Interviewer: What surface does this nanobody cover on its target, a RidA family protein from Pseudomonadota?

Designer: Mainly a stretch near the target's N-terminus, where a loop runs into a short helix.

Interviewer: The target sequence is MARTALILGKPLEITVPFSLGVTSSGRLLHTAGITARDAEGEVVGEGDMRAQVAQCFANLADILEHAATSFDKVVKFTIFTTDIDRFNRDTRDIRFPYFSGRPAATLVEVRRLVDPRMLVEIEAIVCLD

The starting nanobody is DVQLVESGGGSVQAGGSLRLSCAASGRGFSIALMAWFRQAPGKEREFVVAIKWSNGTTSYADSVKGRFTISVDNAKDTVYLQMNSLKPEDTAVYYCAALAVNIETDQALTYWGLGTQVTVSS

Backbone model:
């Protein structure tokens, strides 16, 4: 199988939307770190974590569509945020639908992103096969 | 498309026993992991016990070790929780949960039951 989400049998696995590990084979798409920029490169949703997360996933959707793949093929998300409490608590309803394949995930707080208006940056590794 | 139905909840005196069951139903899935969680009034939901479907490996919360035993009937996709030596602190709504794998896609999803009340009187 080209993509397999691991199940270790730990209680944590019931309550989280991500897998503790994912194996993959075949061609992989590695995205850039995706931020809340519009098509012209302007940061949207200044000060608004929910708007920025929505924009990040919209931008990821464009990439996945171009590569003829989908969010259920994501192997791993890595998420950088400048305010992890706001991100973790306030964006579950808009981000969890994109975890439909139970990808591996890393979520960390960073002091800043390249533009101080950016609250979140997301990168993905995605199976193409 | 997986449904979990709990049963066996009720009221008992401290020191008593109850047996909960949780039956999974639906098509096109295989169960990987089943678990019980509980939520007491005014508290966060907490882990009680889990069992890995493939090999029967169990994990218990420290607060229930030695008093609670999980078992399975693989043929019926049913898990049982035998609760002995019950204490008032065990009073909670008990939720069954399953991590089930879609047979066609190999994608796993978590499913929750609606819960069953367990009340232990002193």
């Amino acid at each position: 199988m080209a993509r397999t989400a691991l199940i270790l049998g730990k209680p944590l696995e019931i309550t989280v939307p991500f897998s503790l590990g994912v194996t993959s084979s075949g061609r992989l798409l590695h995205t850039a770190g995706i931020t809340a920029r519009d098509a012209e490169g302007e940061v949207v949703g200044e000060g608004d974590m929910r708007a920025q997360v929505a924009q990040c996933f919209a931008n990821l959707a464009d990439i996945l569509e171009h590569a003829a793949t989908s969010f259920d093929k994501v192997v791993k998300f890595t998420i950088f945020t400048t305010d992890i409490d706001r991100f973790n608590r306030d964006t579950r309803d808009i981000r969890f639908p994109y975890f439909s394949g139970r990808p591996a995930a890393t979520l960390v707080e960073v002091r800043r992103l390249v533009d101080p208006r950016m609250l979140v940056e997301i990168e993905a590794i995605v199976c193409l096969d | 498309d997986v449904q979990l139905v709990e049963s066996g909840g009720g009221s008992v005196q401290a020191g008593g026993s109850l047996r909960l069951s949780c039956a999974a139903s639906g098509r096109g899935f295989s169960i990987a992991l089943m678990a019980w969680f509980r939520q007491a009034p005014g508290k966060e939901r907490e882990f009680v016990v889990a069992i890995k479907w493939s090999n029967g490996t169990t994990s218990y919360a420290d607060s229930v070790k030695g008093r609670f035993t999980i078992s399975v009937d693989n043929a019926k996709d049913t898990v049982y929780l035998q609760m002995n030596s019950l204490k008032p602190e065990d009073t909670a709504v008990y939720y069954c949960a399953a991590l089930a794998v879609n047979i066609e896609t190999d994608q796993a999803l978590t499913y929750w039951g609606l819960g069953t009340q367990v009340t232990v009187s002193s």

With each chain numbered sequentially, rather than by an antibody scheme, how do they meet?

Designer: The binder's CDR loops and framework residues Phe37, Phe47 and Trp112 gather around the target's Ile7 to Thr15. Every structure and outcome here is a model's prediction, with nothing measured at the bench. We compare each variant with the parent, the best design so far.

Interviewer: Take A97W with T110G, both in CDR3. What do the old residues touch?

Designer: Ala97 and Thr110 both rest against the target's Ile14, and Thr110 hydrogen-bonds to its backbone. By the model, this variant is much less likely to bind, with no reliable placement on the target. Tryptophan may not fit where alanine sits, though the two mutations can't be separated here.

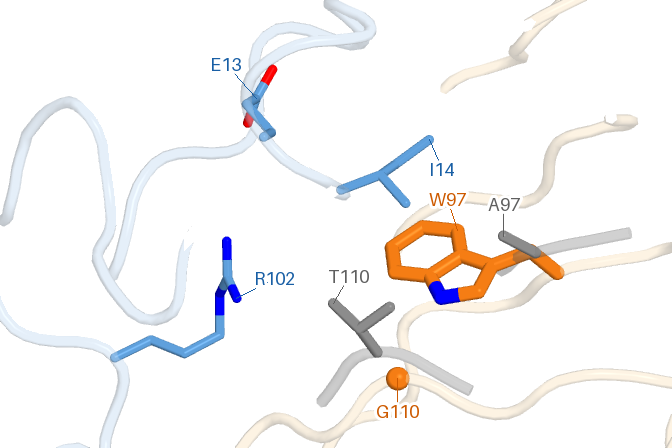
T110G and A97W near the target's Glu13, Ile14 and Arg102, with old side chains gray, new ones orange and target residues blue. These views use one predicted model apiece and draw its polar contacts as dashes; the text counts only contacts that most of the models share.

Interviewer: What about L99V?

Designer: Leu99, in CDR3, lies against the target's Ile7. The model finds binding less likely and gives no dependable pose. Valine is still hydrophobic but shorter, so reach probably matters.

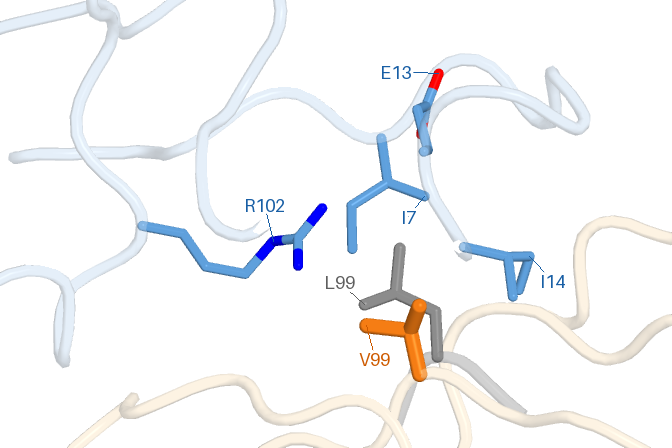
L99V with the target's Ile7, Glu13, Ile14 and Arg102.

Interviewer: And A35H with V101A?

Designer: Ala35 in CDR1 grazes the target's Ile14, and Val101 in CDR3 grazes Ile7. Predicted binding becomes far less likely, and the placement is uncertain. Histidine could crowd Ile14, or the smaller residue at 101 could leave CDR3 less supported.

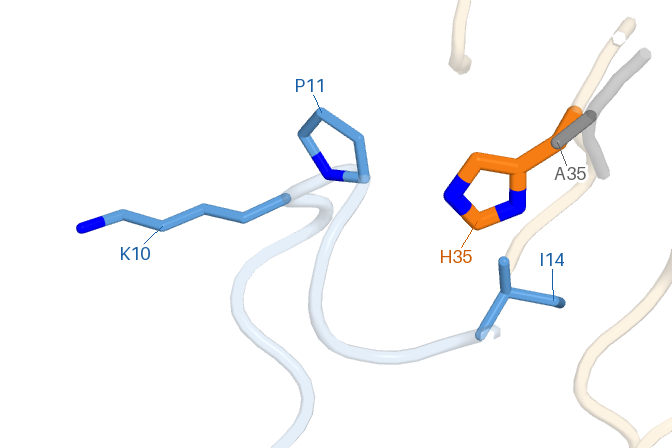
A35H with the target's Lys10, Pro11 and Ile14.

Interviewer: What does A108P do?

Designer: Ala108, in CDR3, lightly brushes the target's Ile7 and Arg102. The variant is about as likely to bind as the parent, by the model, so the parent stays. Proline nestles against both residues and the target's Ala5. Elsewhere, the binder's Ala50 picks up the target's Pro11, while its Asp106 leaves Met1. The extra packing brings no clear gain here.

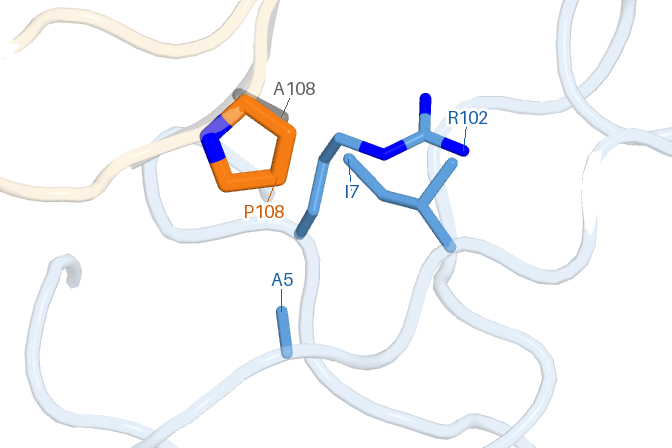
A108P with the target's Ala5, Ile7 and Arg102.

Interviewer: Suppose we combine L99T and A108G.

Designer: Both old residues meet the target's Ile7, Leu99 more firmly. The model rates this pair less likely to bind and cannot settle its position. Threonine, like valine, shortens the side chain at 99, while glycine may loosen the loop. Either could contribute.

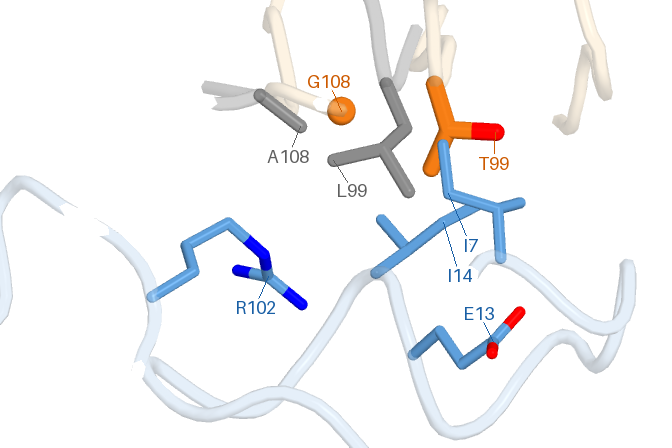
L99T and A108G with the target's Ile7, Glu13, Ile14 and Arg102.

Interviewer: How about L109Y with T110G?

Designer: Leu109, in CDR3, has no consistent contact, while Thr110 has its packing and hydrogen bond at the target's Ile14. This variant is more likely to bind, by the model, and becomes the parent. Tyr109 hydrogen-bonds to the backbone of the target's Ser100, and Gly110 only skims Ile14.

The binder's Leu99 moves from the target's Ile7 to Glu13, and its Ala108 settles onto Ile7. Its Ala32 loses Ile7, and its Phe37 loses Ile14. Tyrosine may supply an anchor while glycine lets the loop adjust, but neither is tested alone.

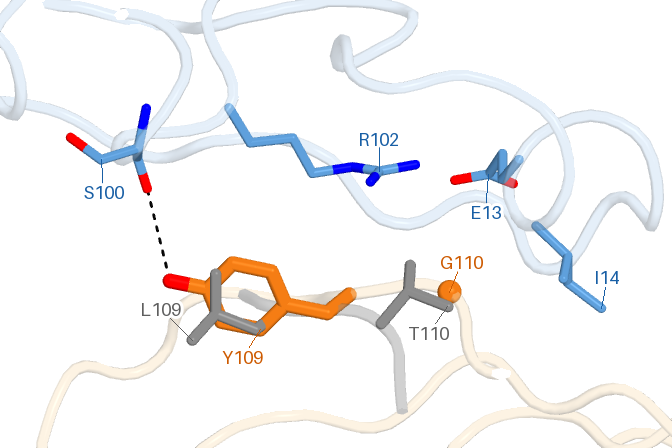
T110G and L109Y with the target's Glu13, Ile14, Ser100 and Arg102.

Interviewer: From that parent, what happens with A97L and Y109F?

Designer: Ala97 sits against the target's Ile14, and Tyr109 bonds to the Ser100 backbone. The modelled chance of binding drops sharply, and no trustworthy pose emerges. Phenylalanine lacks the hydroxyl that presumably makes that bond. Leucine may also overfill position 97, as suspected for tryptophan.

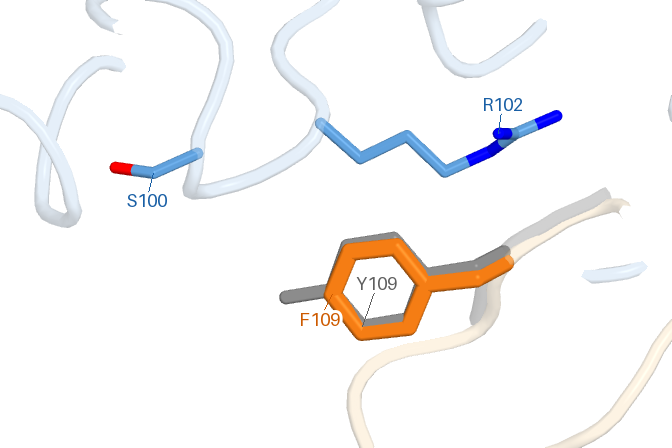
Y109F, laid onto the earlier design's pose, with the target's Ser100 and Arg102.

Interviewer: Consider L33H, A98T and A108E together.

Designer: Leu33, in CDR1, covers the target's Gly9, Lys10 and Ile14. In CDR3, Ala98 grazes Ile14 and Ala108 rests on Ile7. Binding is much less likely in the model, which cannot place the variant with any certainty. All three mutations add polar groups beside hydrophobic side chains, perhaps shedding water without gaining a bonding partner.

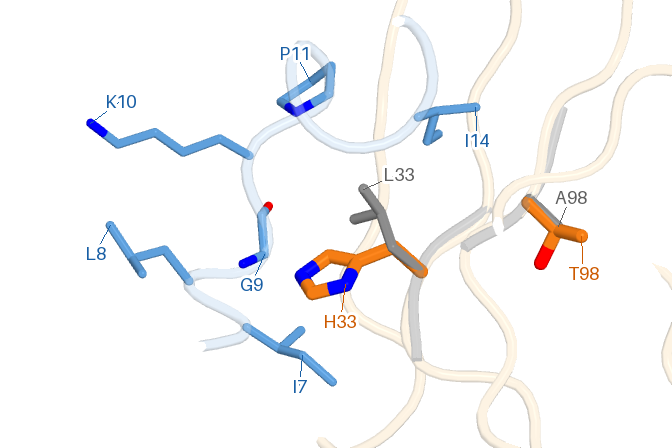
L33H and A98T, laid onto the earlier design's pose, with the target's Ile7 to Pro11 and Ile14.

Interviewer: And G110K on its own?

Designer: Gly110 makes only glancing contact with the target's Ile14. Lysine leaves the binder far less likely to bind, by the model, and without a well-defined pose. A long, charged side chain may not fit here, or the loop may now need glycine's backbone freedom.

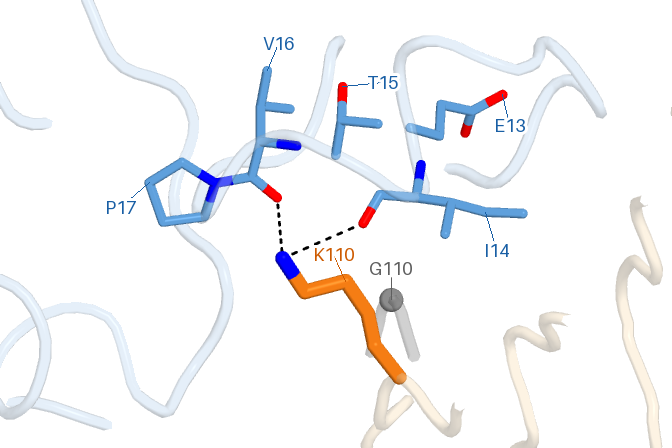
G110K with the target's Glu13 to Pro17.

Interviewer: What comes of I103L, D106G and A108P?

Designer: All are in CDR3. Ile103 and Asp106 have no lasting target contact in this parent, and Ala108 lies on the target's Ile7. The model judges the variant more likely to bind, so all three carry forward. Leu103 and Gly106 still have no steady partner. Pro108 fits against the target's Ala5, Ile7 and Arg102, with a backbone hydrogen bond to Arg102.

That bond isn't seen with A108P alone in the starting design, where the outlook is unchanged. Proline's rigid ring may pay off only when its neighbours shape the loop suitably, though the credit belongs to the set.

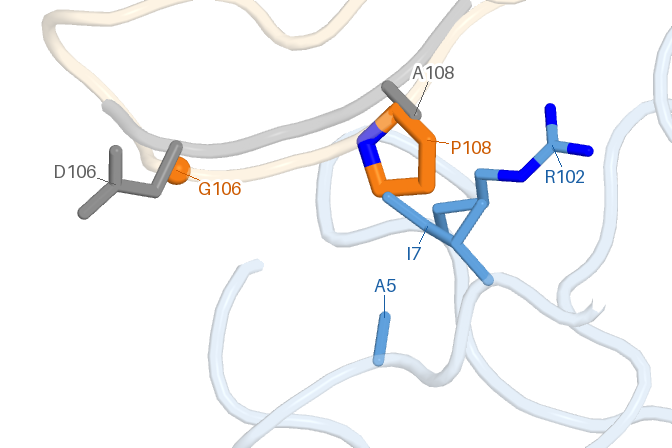
A108P and D106G with the target's Ala5, Ile7 and Arg102.

Interviewer: Where do L33Y and G110S lead?

Designer: Leu33 now contacts the target's Gly9, Pro11 and Ile14, while Gly110 brushes Ile14 and Arg102. This pair is predicted to be much less likely to bind, with its position unresolved. Tyrosine may be too broad for leucine's space, and even serine could restrict the backbone at 110.

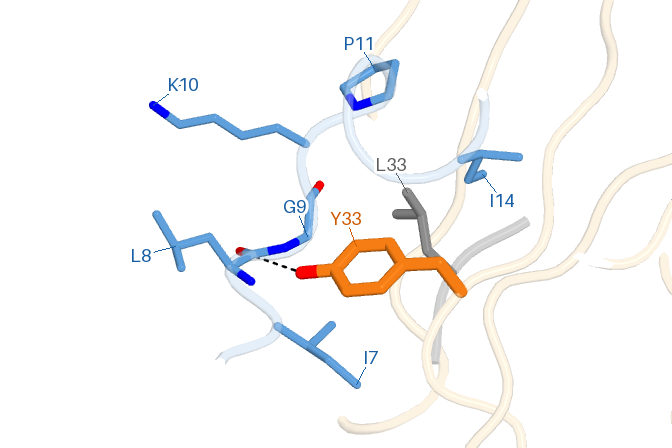
L33Y with the target's Ile7 to Pro11 and Ile14.

Interviewer: What about A98V, P108V and Y111N?

Designer: In CDR3, Ala98 and Tyr111 just reach the target's Ile14, and Pro108 holds Ala5, Ile7 and Arg102. By the model, the likelihood of binding falls a long way. Val98 and Asn111 make no steady contact. Val108 keeps Ile7 and Arg102 but loses Ala5 and the backbone bond.

The binder's Ala32 regains the target's Ile7, but its Tyr109 loses the Ser100 bond and its Trp112 leaves Thr15. Changes this scattered suggest that the whole loop sits differently.

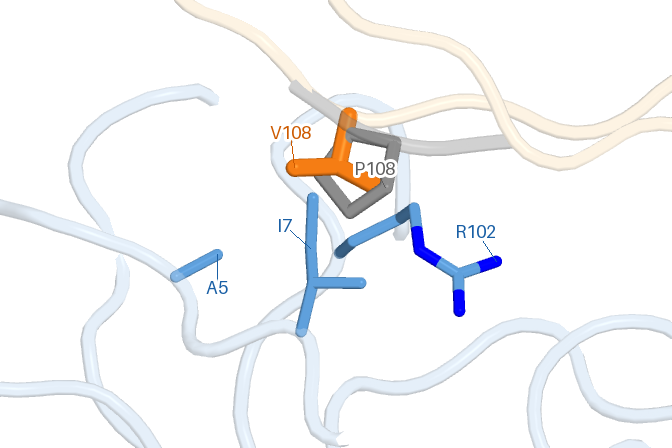
P108V with the target's Ala5, Ile7 and Arg102.

Interviewer: And Q107F with P108A?

Designer: Gln107, in CDR3, lies against the target's Gly101, next to Pro108 and its bond to Arg102. The variant comes out far less likely to bind in the model. Phe107 touches the target's Asp72 as well as Gly101, but Ala108 keeps only Ile7. Losing proline's contacts is a plausible cause, although phenylalanine could share the blame.

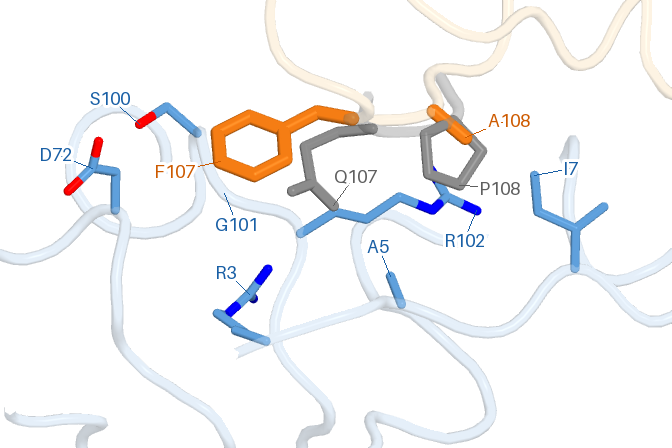
P108A and Q107F with target residues including Ala5, Ile7, Asp72, Gly101 and Arg102.

Interviewer: How do L33W, Q107W and G110W fare?

Designer: Leu33 meets the target's Gly9, Pro11 and Ile14, Gln107 meets Gly101, and Gly110 skims Ile14 and Arg102. The model considers binding much less likely and offers no convincing arrangement. Three large rings probably crowd the interface, but we can't tell which matters most.

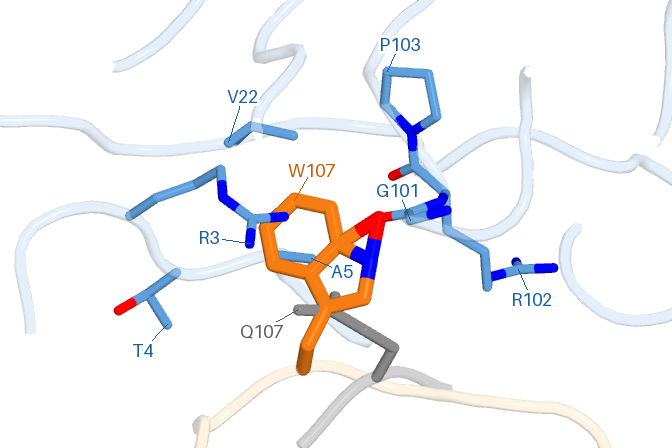
Q107W with target residues including Arg3, Ala5, Val22, Gly101 and Arg102.

Interviewer: What does Q107L do alone?

Designer: It replaces the glutamine resting on the target's Gly101. This variant is more likely to bind, by the model, and takes over as the parent. Leu107 touches the same Gly101, so the contacts don't explain the gain. A medium-sized nonpolar side chain may simply cost less to bury than an amide.

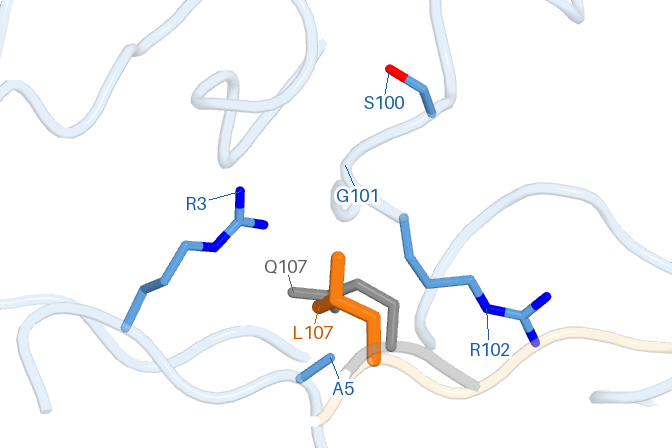
Q107L with the target's Arg3, Ala5, Ser100, Gly101 and Arg102.

Interviewer: And P108Y?

Designer: Pro108 is seated against the target's Ala5, Ile7 and Arg102, with its backbone bonded to Arg102. With tyrosine, predicted binding is far less likely and no firm pose remains. The site probably suits a compact residue, and the loop also loses proline's constraint.

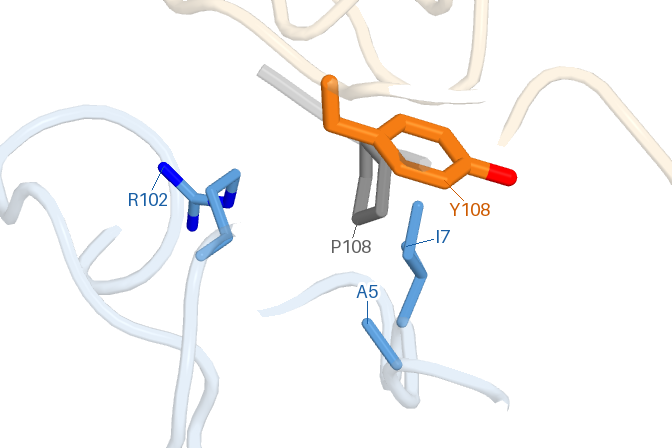
P108Y with the target's Ala5, Ile7 and Arg102.

Interviewer: Which design is best overall?

Designer: The one carrying I103L, D106G, Q107L, A108P, L109Y and T110G, all in CDR3. By the model, it is far more likely to bind than the start, and its interface is predicted with confidence.

Its sequence is DVQLVESGGGSVQAGGSLRLSCAASGRGFSIALMAWFRQAPGKEREFVVAIKWSNGTTSYADSVKGRFTISVDNAKDTVYLQMNSLKPEDTAVYYCAALAVNLETGLPYGYWGLGTQVTVSS

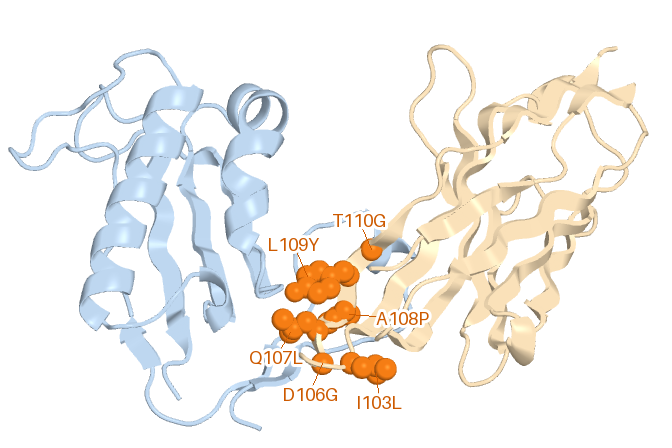
The whole final complex, with the target pale blue, the binder pale orange and side chains that differ from the start as orange spheres.

Interviewer: So what does this target want from a binder?

Designer: The predictions favor close, mostly nonpolar packing on two patches. On the first, the binder's Leu33, Ala97 and Trp112 surround the target's Ile14. The framework aromatics Phe37, Phe47 and Trp112 cover the target's Pro11 and Thr15 between them, and the binder's Lys52 meets Gly9, though none of these four is varied. At binder position 99, leucine is preferred to shorter valine.

On the second patch, the predictions favor leucine at binder position 107 over the target's Gly101, and compact proline at 108 against Ala5, Ile7 and Arg102. Tyrosine at 109 offers a hydrogen bond to the target's Ser100 backbone, with glycine beside it at 110.

They disfavor lysine at 110 and tyrosine at 108. Enlarging binder positions 33, 35, 97 or 98, or putting an aromatic ring at 107, also looks unpromising, although that evidence comes only from combined mutations.